# Mutating a nanobody against a bacterial thioesterase

The binder covers a stretch of β-strands on a thioesterase from a Dehalococcoidia bacterium, with a helix to one side and a loop to the other. The binder is a 113-residue nanobody. All structures and changes in binding here are computed predictions, unconfirmed by measurement.

Target: MTARTEPTAGGNQETARRSDYSLVVRIATRWNDYDMLGHVNNVEYYRYFEIIVLTSLARAGLNWRQDSIIPFTVENHCCFRRPLMPVDTMDGCFRIARIGRSSATYELGLFMPNDETPSTYGYFIHVFVDRHTERPAEIPDAIRTSFDAHRTRRDRRDPESIGASALFPAAVHAP

Starting binder: EVQLVESGGGVVQPGGSLRLSCVASRITSGIGTMAWYRQTPGNQRDWLATIFLLGSAFYADSVKGRFTVSRDNAKNTVYLQMNSLRPEDTALYYCRDQNHSYWGQGTLVTVSS

Modelled complex:
């Protein structure tokens, strides 16, 4: 359904511009990334998105090897507006759309060189967990502080009041 | 390099059930966080469900209550039990290793009215 394709209140990623994002990651492409028509294969977009997210988390201070509370990917989504044409590099853009108690939603965009609108956009939903139990845990203060610096200006409402239960009800009731 | 193979797709009537399997091979250790997605022609892949190594599961609203994800870690296998199937569930179903962005080839589910 469409409720999972709109990760931010009031946000529309299709109209977002490069300057609406708080972090830019240069992504190198490979000729193996392209299909017979010279377009990037659909599965490679998720890989590009993961590069953006991991780079941004490292910038936020996540030490995946040492930290006891680490993010797990629950959901991600990729919307293809225009084909990515063959280029050596493109820009992966990142912003925080929502921060809950244990969860965070990142909005991502892939931009061809010199484009101001994304060719591809999407989102990731992470749940921070205790690495040993995999139970949801509060986002560490240092990471939350870094995430707050990357939030969109239009997200004035507290994400905890809107969406925390949507991430956990299935785990409580699932077999 | 990990290889994911989905199976269990087929043709069913509305209201019917199918159980999909995803077997991981060419691994040196167990599989971690796994997910199911689906794709219809001309559309992007839609997330359906995610299951963590220790069994915690999350579902998209469109399938909550009808689909159940589960796993057998000894067999490196993840399952998707699909009940009360509807024509709009017709799609190519993929499993994915969420930590490494590996995808299977997909298994086709057709719900014909």
């Amino acid at each position: 359904m469409t409720a999972r394709t709109e990760p931010t209140a009031g946000g529309n990623q299709e109209t977002a511009r490069r300057s609406d994002y708080s972090l830019v990651v240069r992504i190198a492409t490979r000729w193996n990334d392209y299909d017979m028509l010279g377009h990037v294969n659909n599965v490679e977009y998720y890989r590009y998105f993961e590069i953006i997210v991991l780079t941004s988390l490292a910038r936020a201070g996540l030490n995946w090897r040492q930290d006891s509370i680490i993010p797990f990917t629950v959901e991600n989504h990729c919307c293809f507006r225009r084909p990515l044409m063959p280029v050596d590099t493109m820009d992966g853009c990142f912003r925080i759309a929502r921060i809950g108690r244990s969860s965070a939603t990142y909005e991502l965009g892939l931009f061809m060189p010199n484009d101001e609108t994304p060719s591809t956009y999407g989102y990731f939903i992470h749940v921070f967990v205790d690495r040993h139990t995999e139970r949801p845990a509060e986002i560490p203060d240092a990471i939350r502080t870094s995430f707050d610096a990357h939030r969109t200006r239009r997200d004035r409402r507290d994400p905890e009041s809107i969406g925390a239960s949507a991430l956990f009800p299935a785990a409580v009731h699932a077999p | 390099e990990v290889q994911l193979v989905e199976s269990g797709g087929g043709v069913v009537q509305p209201g019917g059930s199918l159980r999909l399997s995803c077997v991981a091979s060419r691994i040196t250790s167990g599989i971690g966080t796994m997910a199911w997605y689906r794709q219809t022609p001309g559309n992007q892949r839609d997330w359906l469900a995610t299951i963590f190594l220790l069994g915690s599961a999350f579902y998209a609203d469109s399938v909550k209550g009808r689909f159940t994800v589960s796993r057998d870690n000894a067999k490196n296998t993840v399952y998707l039990q699909m009940n009360s199937l509807r024509p709009e569930d017709t799609a190519l179903y993929y499993c994915r290793d969420q930590n490494h962005s590996y995808w299977g080839q997909g298994t086709l589910v057709t719900v014909s009215s």

Numbering is sequential along each chain rather than following an antibody scheme. Each design mutates the working design, meaning the best so far, and is compared with it.

## L53I

Binder Leu53, in CDR2, hydrogen-bonds through its backbone to target Glu134. Does L53I send binding up, down, or leave it flat?

Prediction: Down. Isoleucine keeps the bond, while the pose shifts and binder Gln44 loses its packing against target Cys78. These contacts do not clearly explain the drop. Leucine stays.

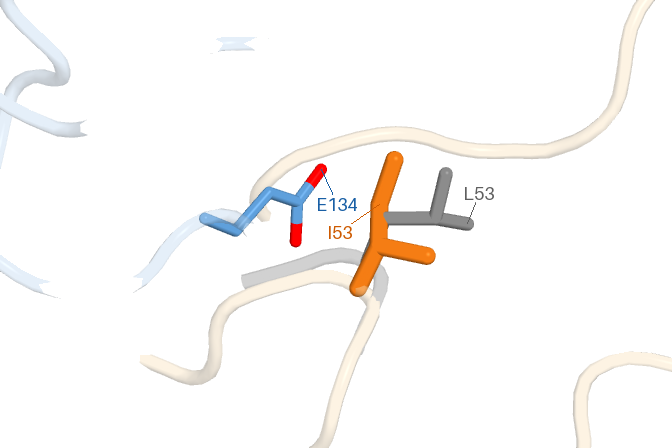
L53I near target Glu134, with the old side chain gray, the new one orange and target residues blue. Throughout, dashed lines are the polar contacts of just the one model drawn; the text goes by what most predictions agree on, which may be fewer bonds.

## F52G

Phe52, in CDR2, rests against target Phe72, Val74 and Glu134. What happens to affinity when F52G is introduced?

Prediction: Affinity falls sharply. No reliable pose emerges, probably because glycine leaves a largely hydrophobic patch uncovered. The mutation is discarded.

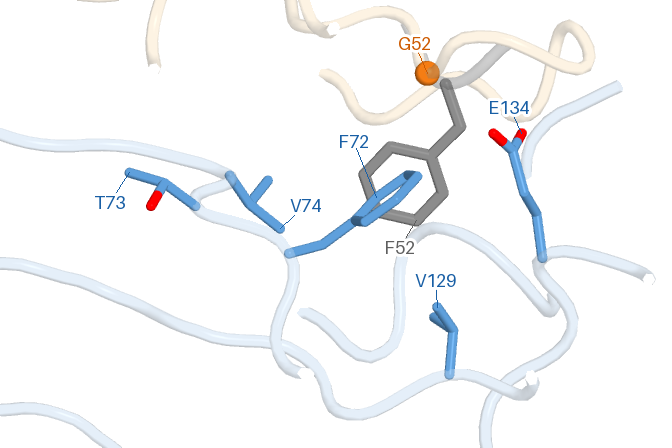
F52G near target Phe72, Val74 and Glu134.

## Q98N

Gln98, in CDR3, only grazes target Glu50, Thr73, Val74 and Asn76. What would you expect Q98N to do to binding strength, if anything?

Prediction: Probably nothing. The shorter amide hydrogen-bonds to the backbone of target Thr73 and Val74, but the pose shifts and gains and losses elsewhere seem to cancel. The working design is unchanged.

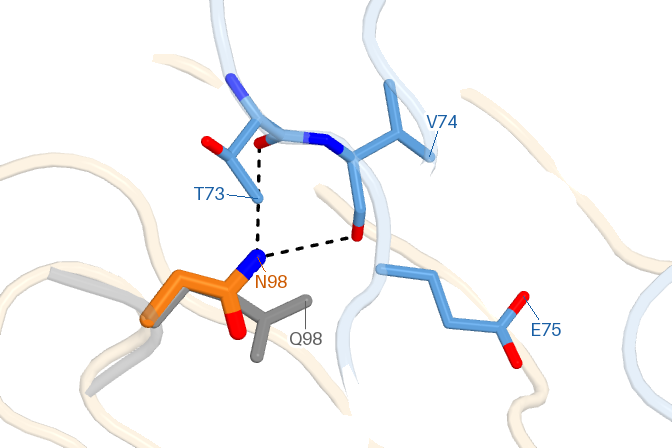
Q98N near target Thr73, Val74 and Glu75.

## T50N/L54I

In CDR2, Thr50 packs against target Val74 and hydrogen-bonds to its backbone. Leu54 touches target Thr133 and Glu134, bonding to the latter through its own backbone. Does T50N/L54I retain less affinity than the working design?

Prediction: Yes, far less. The complex cannot be modelled with confidence. Asparagine may fit poorly against the valine, but either mutation could be responsible. Neither is kept.

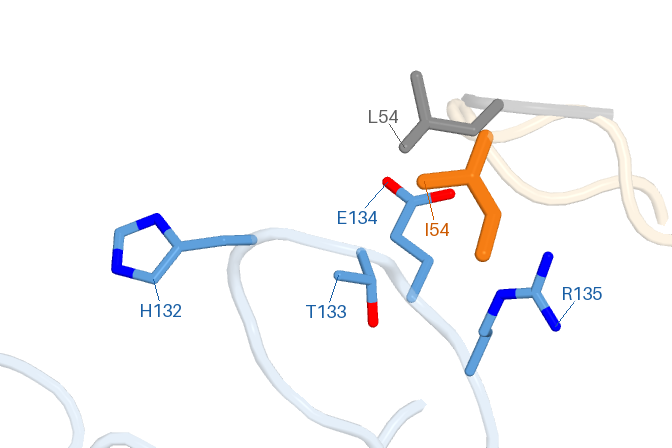
L54I near target His132, Thr133 and Glu134.

## F52L

The ring of Phe52 contacts target Phe72, Val74 and Glu134. With F52L, is binding up, down, or flat?

Prediction: Up. Leucine still touches target Phe72 and Glu134. The pose shifts: binder Gly55 and Ser56 gain hydrogen bonds to Glu134, while binder Gln44 loses its packing along target Cys78 to Phe80. A smaller hydrophobic side chain may let CDR2 settle against the target loop. This becomes the working design.

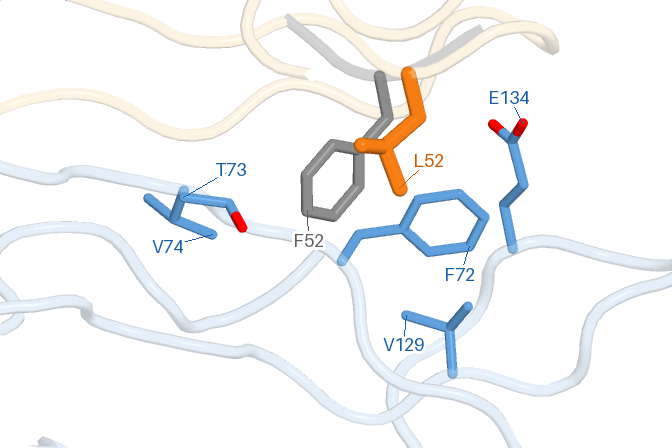
F52L near target Phe72, Val74 and Glu134.

## L53P/Q98N

Leu53 bonds through its backbone to target Glu134, and Gln98 now bonds to the backbone of target Val74. What happens to affinity with L53P/Q98N?

Prediction: Affinity rises. Proline cannot donate a backbone hydrogen bond but packs against target Phe72, and Asn98 bonds to the backbone of target Thr73. The earlier neutral result for Q98N points toward proline, though the background differs and the credit is uncertain. Both are carried forward.

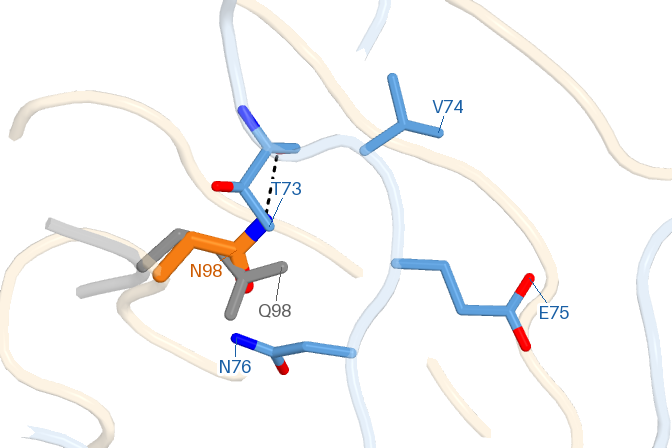
Q98N near target Thr73, Val74 and Asn76.

## T33F/P53A

Thr33, in CDR1, lightly brushes target Phe72 and Thr73, and Pro53 leans on the same Phe72. What should T33F/P53A do to binding strength, if anything?

Prediction: Probably weaken it greatly. No dependable pose is found. The new ring may crowd the strand, or alanine may lose proline's packing and rigidity. Both are dropped.

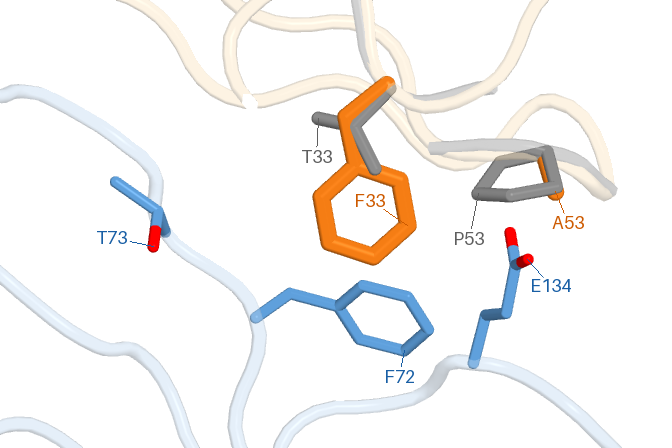
T33F/P53A near target Phe72, Thr73 and Glu134.

## T33N

Thr33 sits at the margin of target Phe72 and Thr73. Does T33N retain less affinity than the working design?

Prediction: No, about the same. Asparagine hydrogen-bonds to the backbone of target Thr73, perhaps gaining little over bonding to water. Threonine stays.

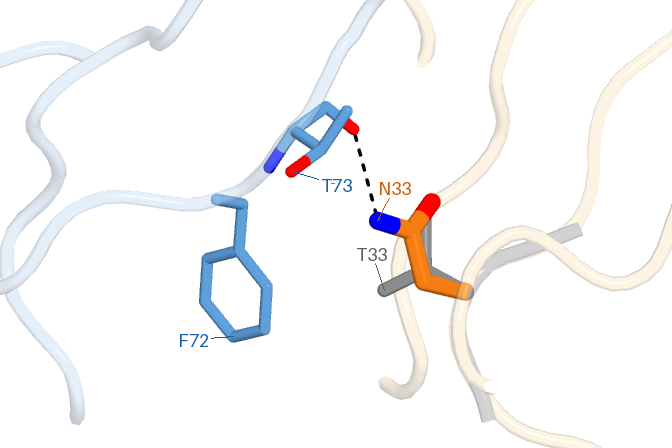
T33N near target Phe72 and Thr73.

## N99R

Asn99, in CDR3, hardly reaches target Glu50. Is binding up, down, or flat with N99R?

Prediction: Flat. Arginine forms no salt bridge with the glutamate and only skims target Tyr46, suggesting a peripheral position. It is not adopted.

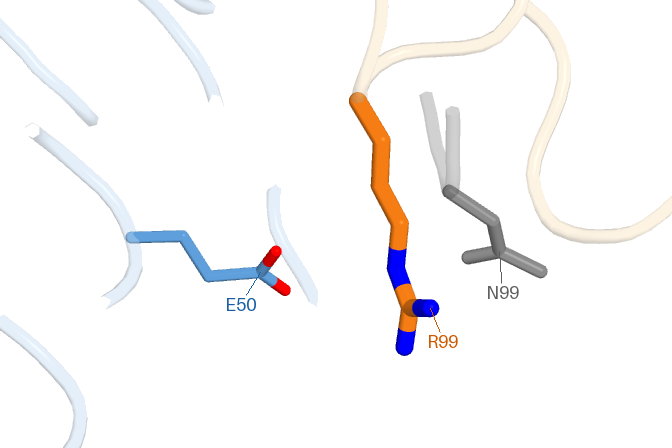
N99R near target Glu50.

## L54A

Leu54 packs against target Glu134 and bonds to it through the binder backbone. What happens to affinity when L54A is introduced?

Prediction: Affinity falls. The pose shifts, but alanine keeps both interactions, so the contacts leave the loss unexplained. Leucine remains.

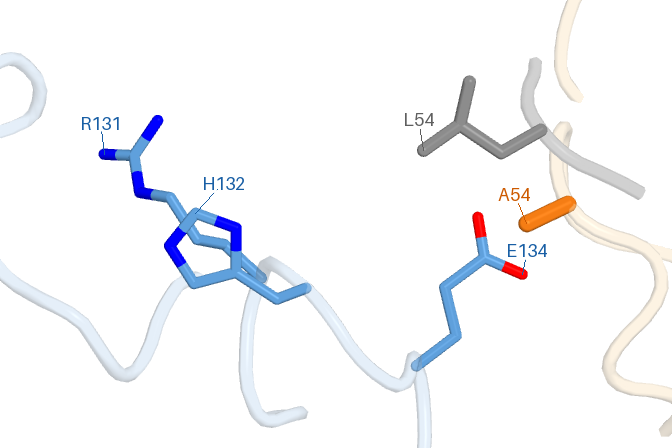
L54A near target Arg131, His132 and Glu134.

## T50I/S56K

Thr50 bonds to the backbone of target Val74, and Ser56, in CDR2, nestles against target Glu134 with several hydrogen bonds. What would you expect of T50I/S56K for binding strength?

Prediction: Probably a large loss. The binder has no convincing placement. Both hydroxyls disappear, and lysine may be too long despite its complementary charge. The effects cannot be separated, and neither mutation is kept.

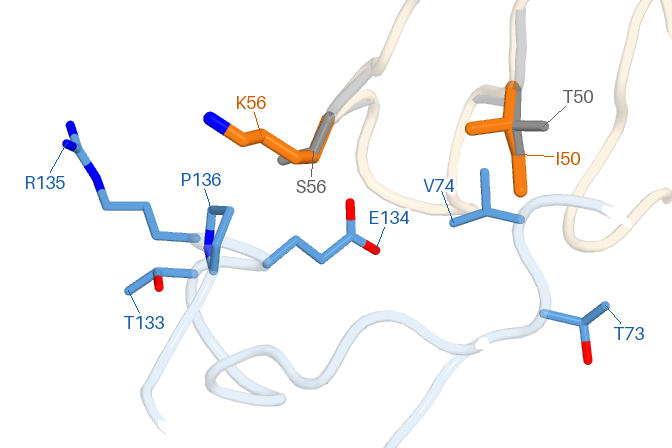
T50I/S56K near target Val74, Glu134 and Arg135.

## T33N/R96F

Thr33 skims target Phe72 and Thr73. Arg96, in CDR3, lies against target Tyr46 and hydrogen-bonds to target Asn76. Does T33N/R96F retain less affinity than the working design?

Prediction: No, it holds more. Asn33 touches target Phe72 and bonds to the Thr73 backbone. Phe96 gives up arginine's bonds but stays against target Tyr46, joined by binder Trp103. Since T33N alone was neutral on this background, R96F probably drives the gain, perhaps because a ring is easier to bury beside tyrosine than a charge. Both enter the working design.

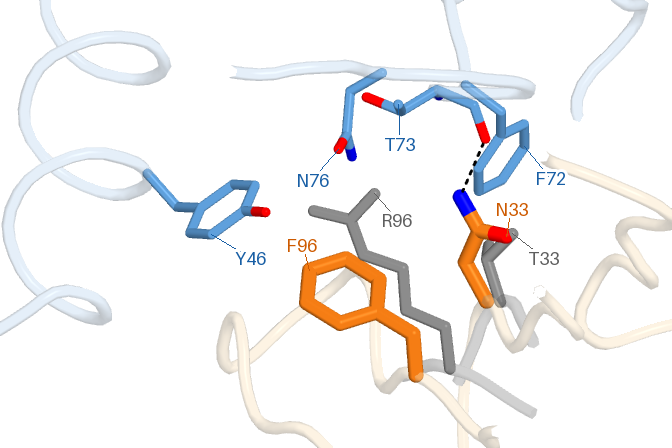
T33N/R96F near target Tyr46, Phe72, Thr73 and Asn76.

## T50G/L52I

Thr50 touches and bonds to target Val74, while Leu52 contacts target Phe72 and Glu134. Does T50G/L52I move binding up, down, or leave it flat?

Prediction: Far down. No trustworthy pose results. Every design replacing Thr50 fares this badly, which suggests that it matters, though each carries a second mutation. This pair is discarded.

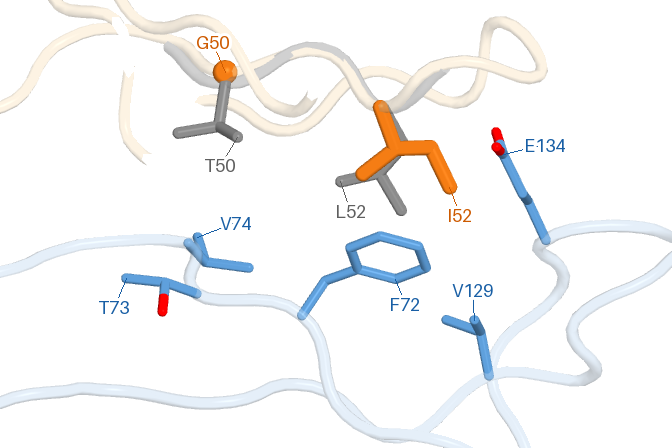
T50G/L52I near target Phe72, Val74 and Glu134.

## S56L/N98I

Ser56 hydrogen-bonds to both the side chain and backbone of target Glu134, and Asn98 now rests on target Thr73. What happens to affinity with S56L/N98I?

Prediction: Affinity falls steeply. The pose is too uncertain to interpret. Leucine may disrupt the polar network around the glutamate, but Ile98 could also contribute. Neither is retained.

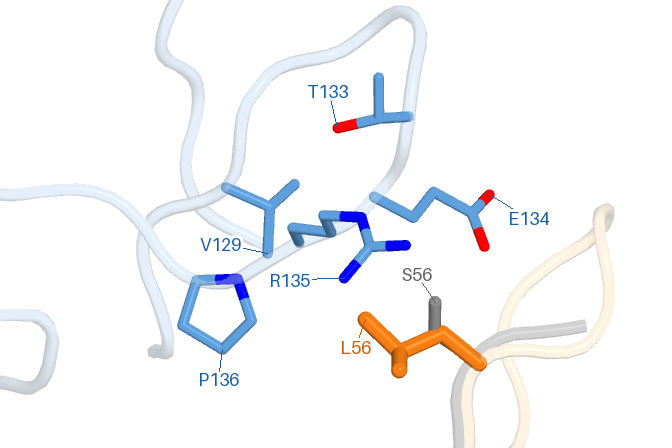
S56L near target Thr133, Glu134 and Arg135.

## N98L

Asn98 packs against target Thr73. What would N98L do to binding strength, if anything?

Prediction: Probably nothing. Leucine touches target Thr73 and Val74, but binder Trp47 and Trp103 lose packing, possibly offsetting the gain. This tolerance makes Ser56 the likelier culprit in the previous design, although leucine is not isoleucine. Asparagine stays.

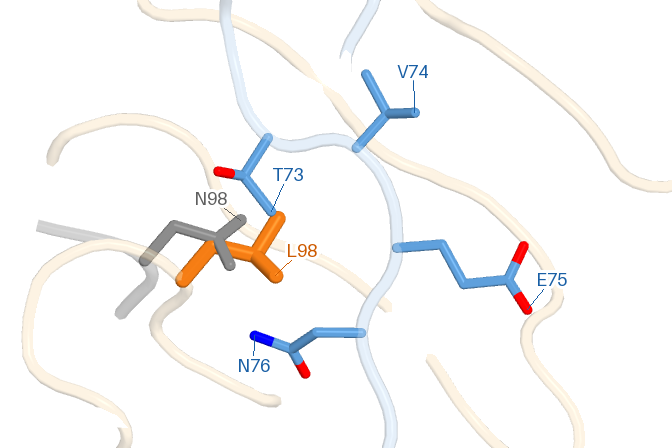
N98L near target Thr73, Val74 and Asn76.

## S101G

Ser101, in CDR3, lies against target Tyr46. Does S101G retain less affinity than the working design?

Prediction: No, it holds more. Glycine scarcely touches the tyrosine, and binder Trp103 loses its packing there. However, the backbone of binder Asn98 now bonds to Tyr46, and binder Phe96 reaches target Asn76. Extra room or flexibility may let CDR3 reseat itself. The mutation is kept.

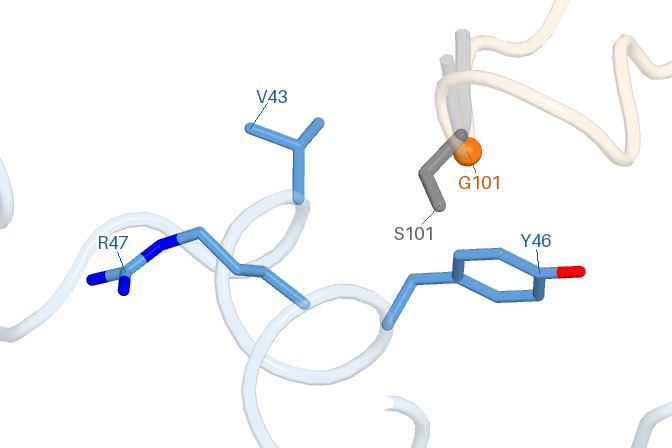
S101G near target Val43, Tyr46 and Arg47.

## What this target wants

The best design carries T33N/F52L/L53P/R96F/Q98N/S101G. It is predicted to bind far better than the start, with a confidently modelled interface.

Final binder: EVQLVESGGGVVQPGGSLRLSCVASRITSGIGNMAWYRQTPGNQRDWLATILPLGSAFYADSVKGRFTVSRDNAKNTVYLQMNSLRPEDTALYYCFDNNHGYWGQGTLVTVSS

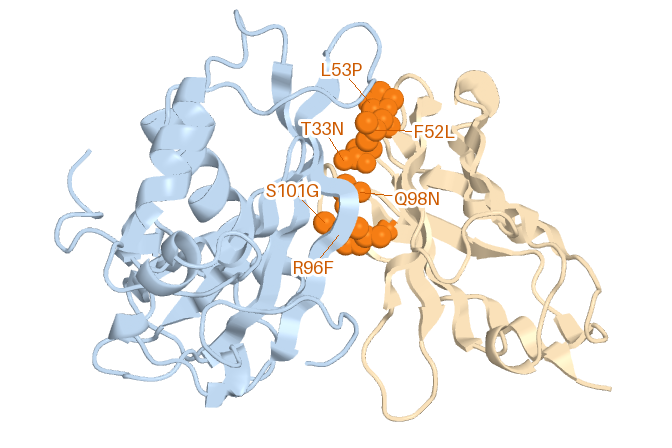
The final complex, with the target pale blue, the binder pale orange and mutated side chains as orange spheres.

Along the target strand from Phe72 to His77, the predictions favor hydrophobic packing combined with hydrogen bonds to the backbone. Binder Leu52 and Pro53 cover Phe72, Trp47, Thr50 and Phe58 meet Val74, and Asn33, Tyr37, Arg45, Trp47 and Thr50 supply the bonds.

At target Glu134, they favor backbone bonds from binder residues 54 to 56, with leucine at 54 and probably a small hydroxyl side chain at 56. Beside target Tyr46, they favor an aromatic ring at binder position 96 and glycine at 101. Binder positions 98 and 99 appear more tolerant.

The predictions argue against stripping the side chain from binder position 52, shrinking Leu54, or placing isoleucine at 53. Replacing Thr50, enlarging Ser56 and combining a ring at 33 with the loss of Pro53 also look risky, though that evidence comes only from paired mutations.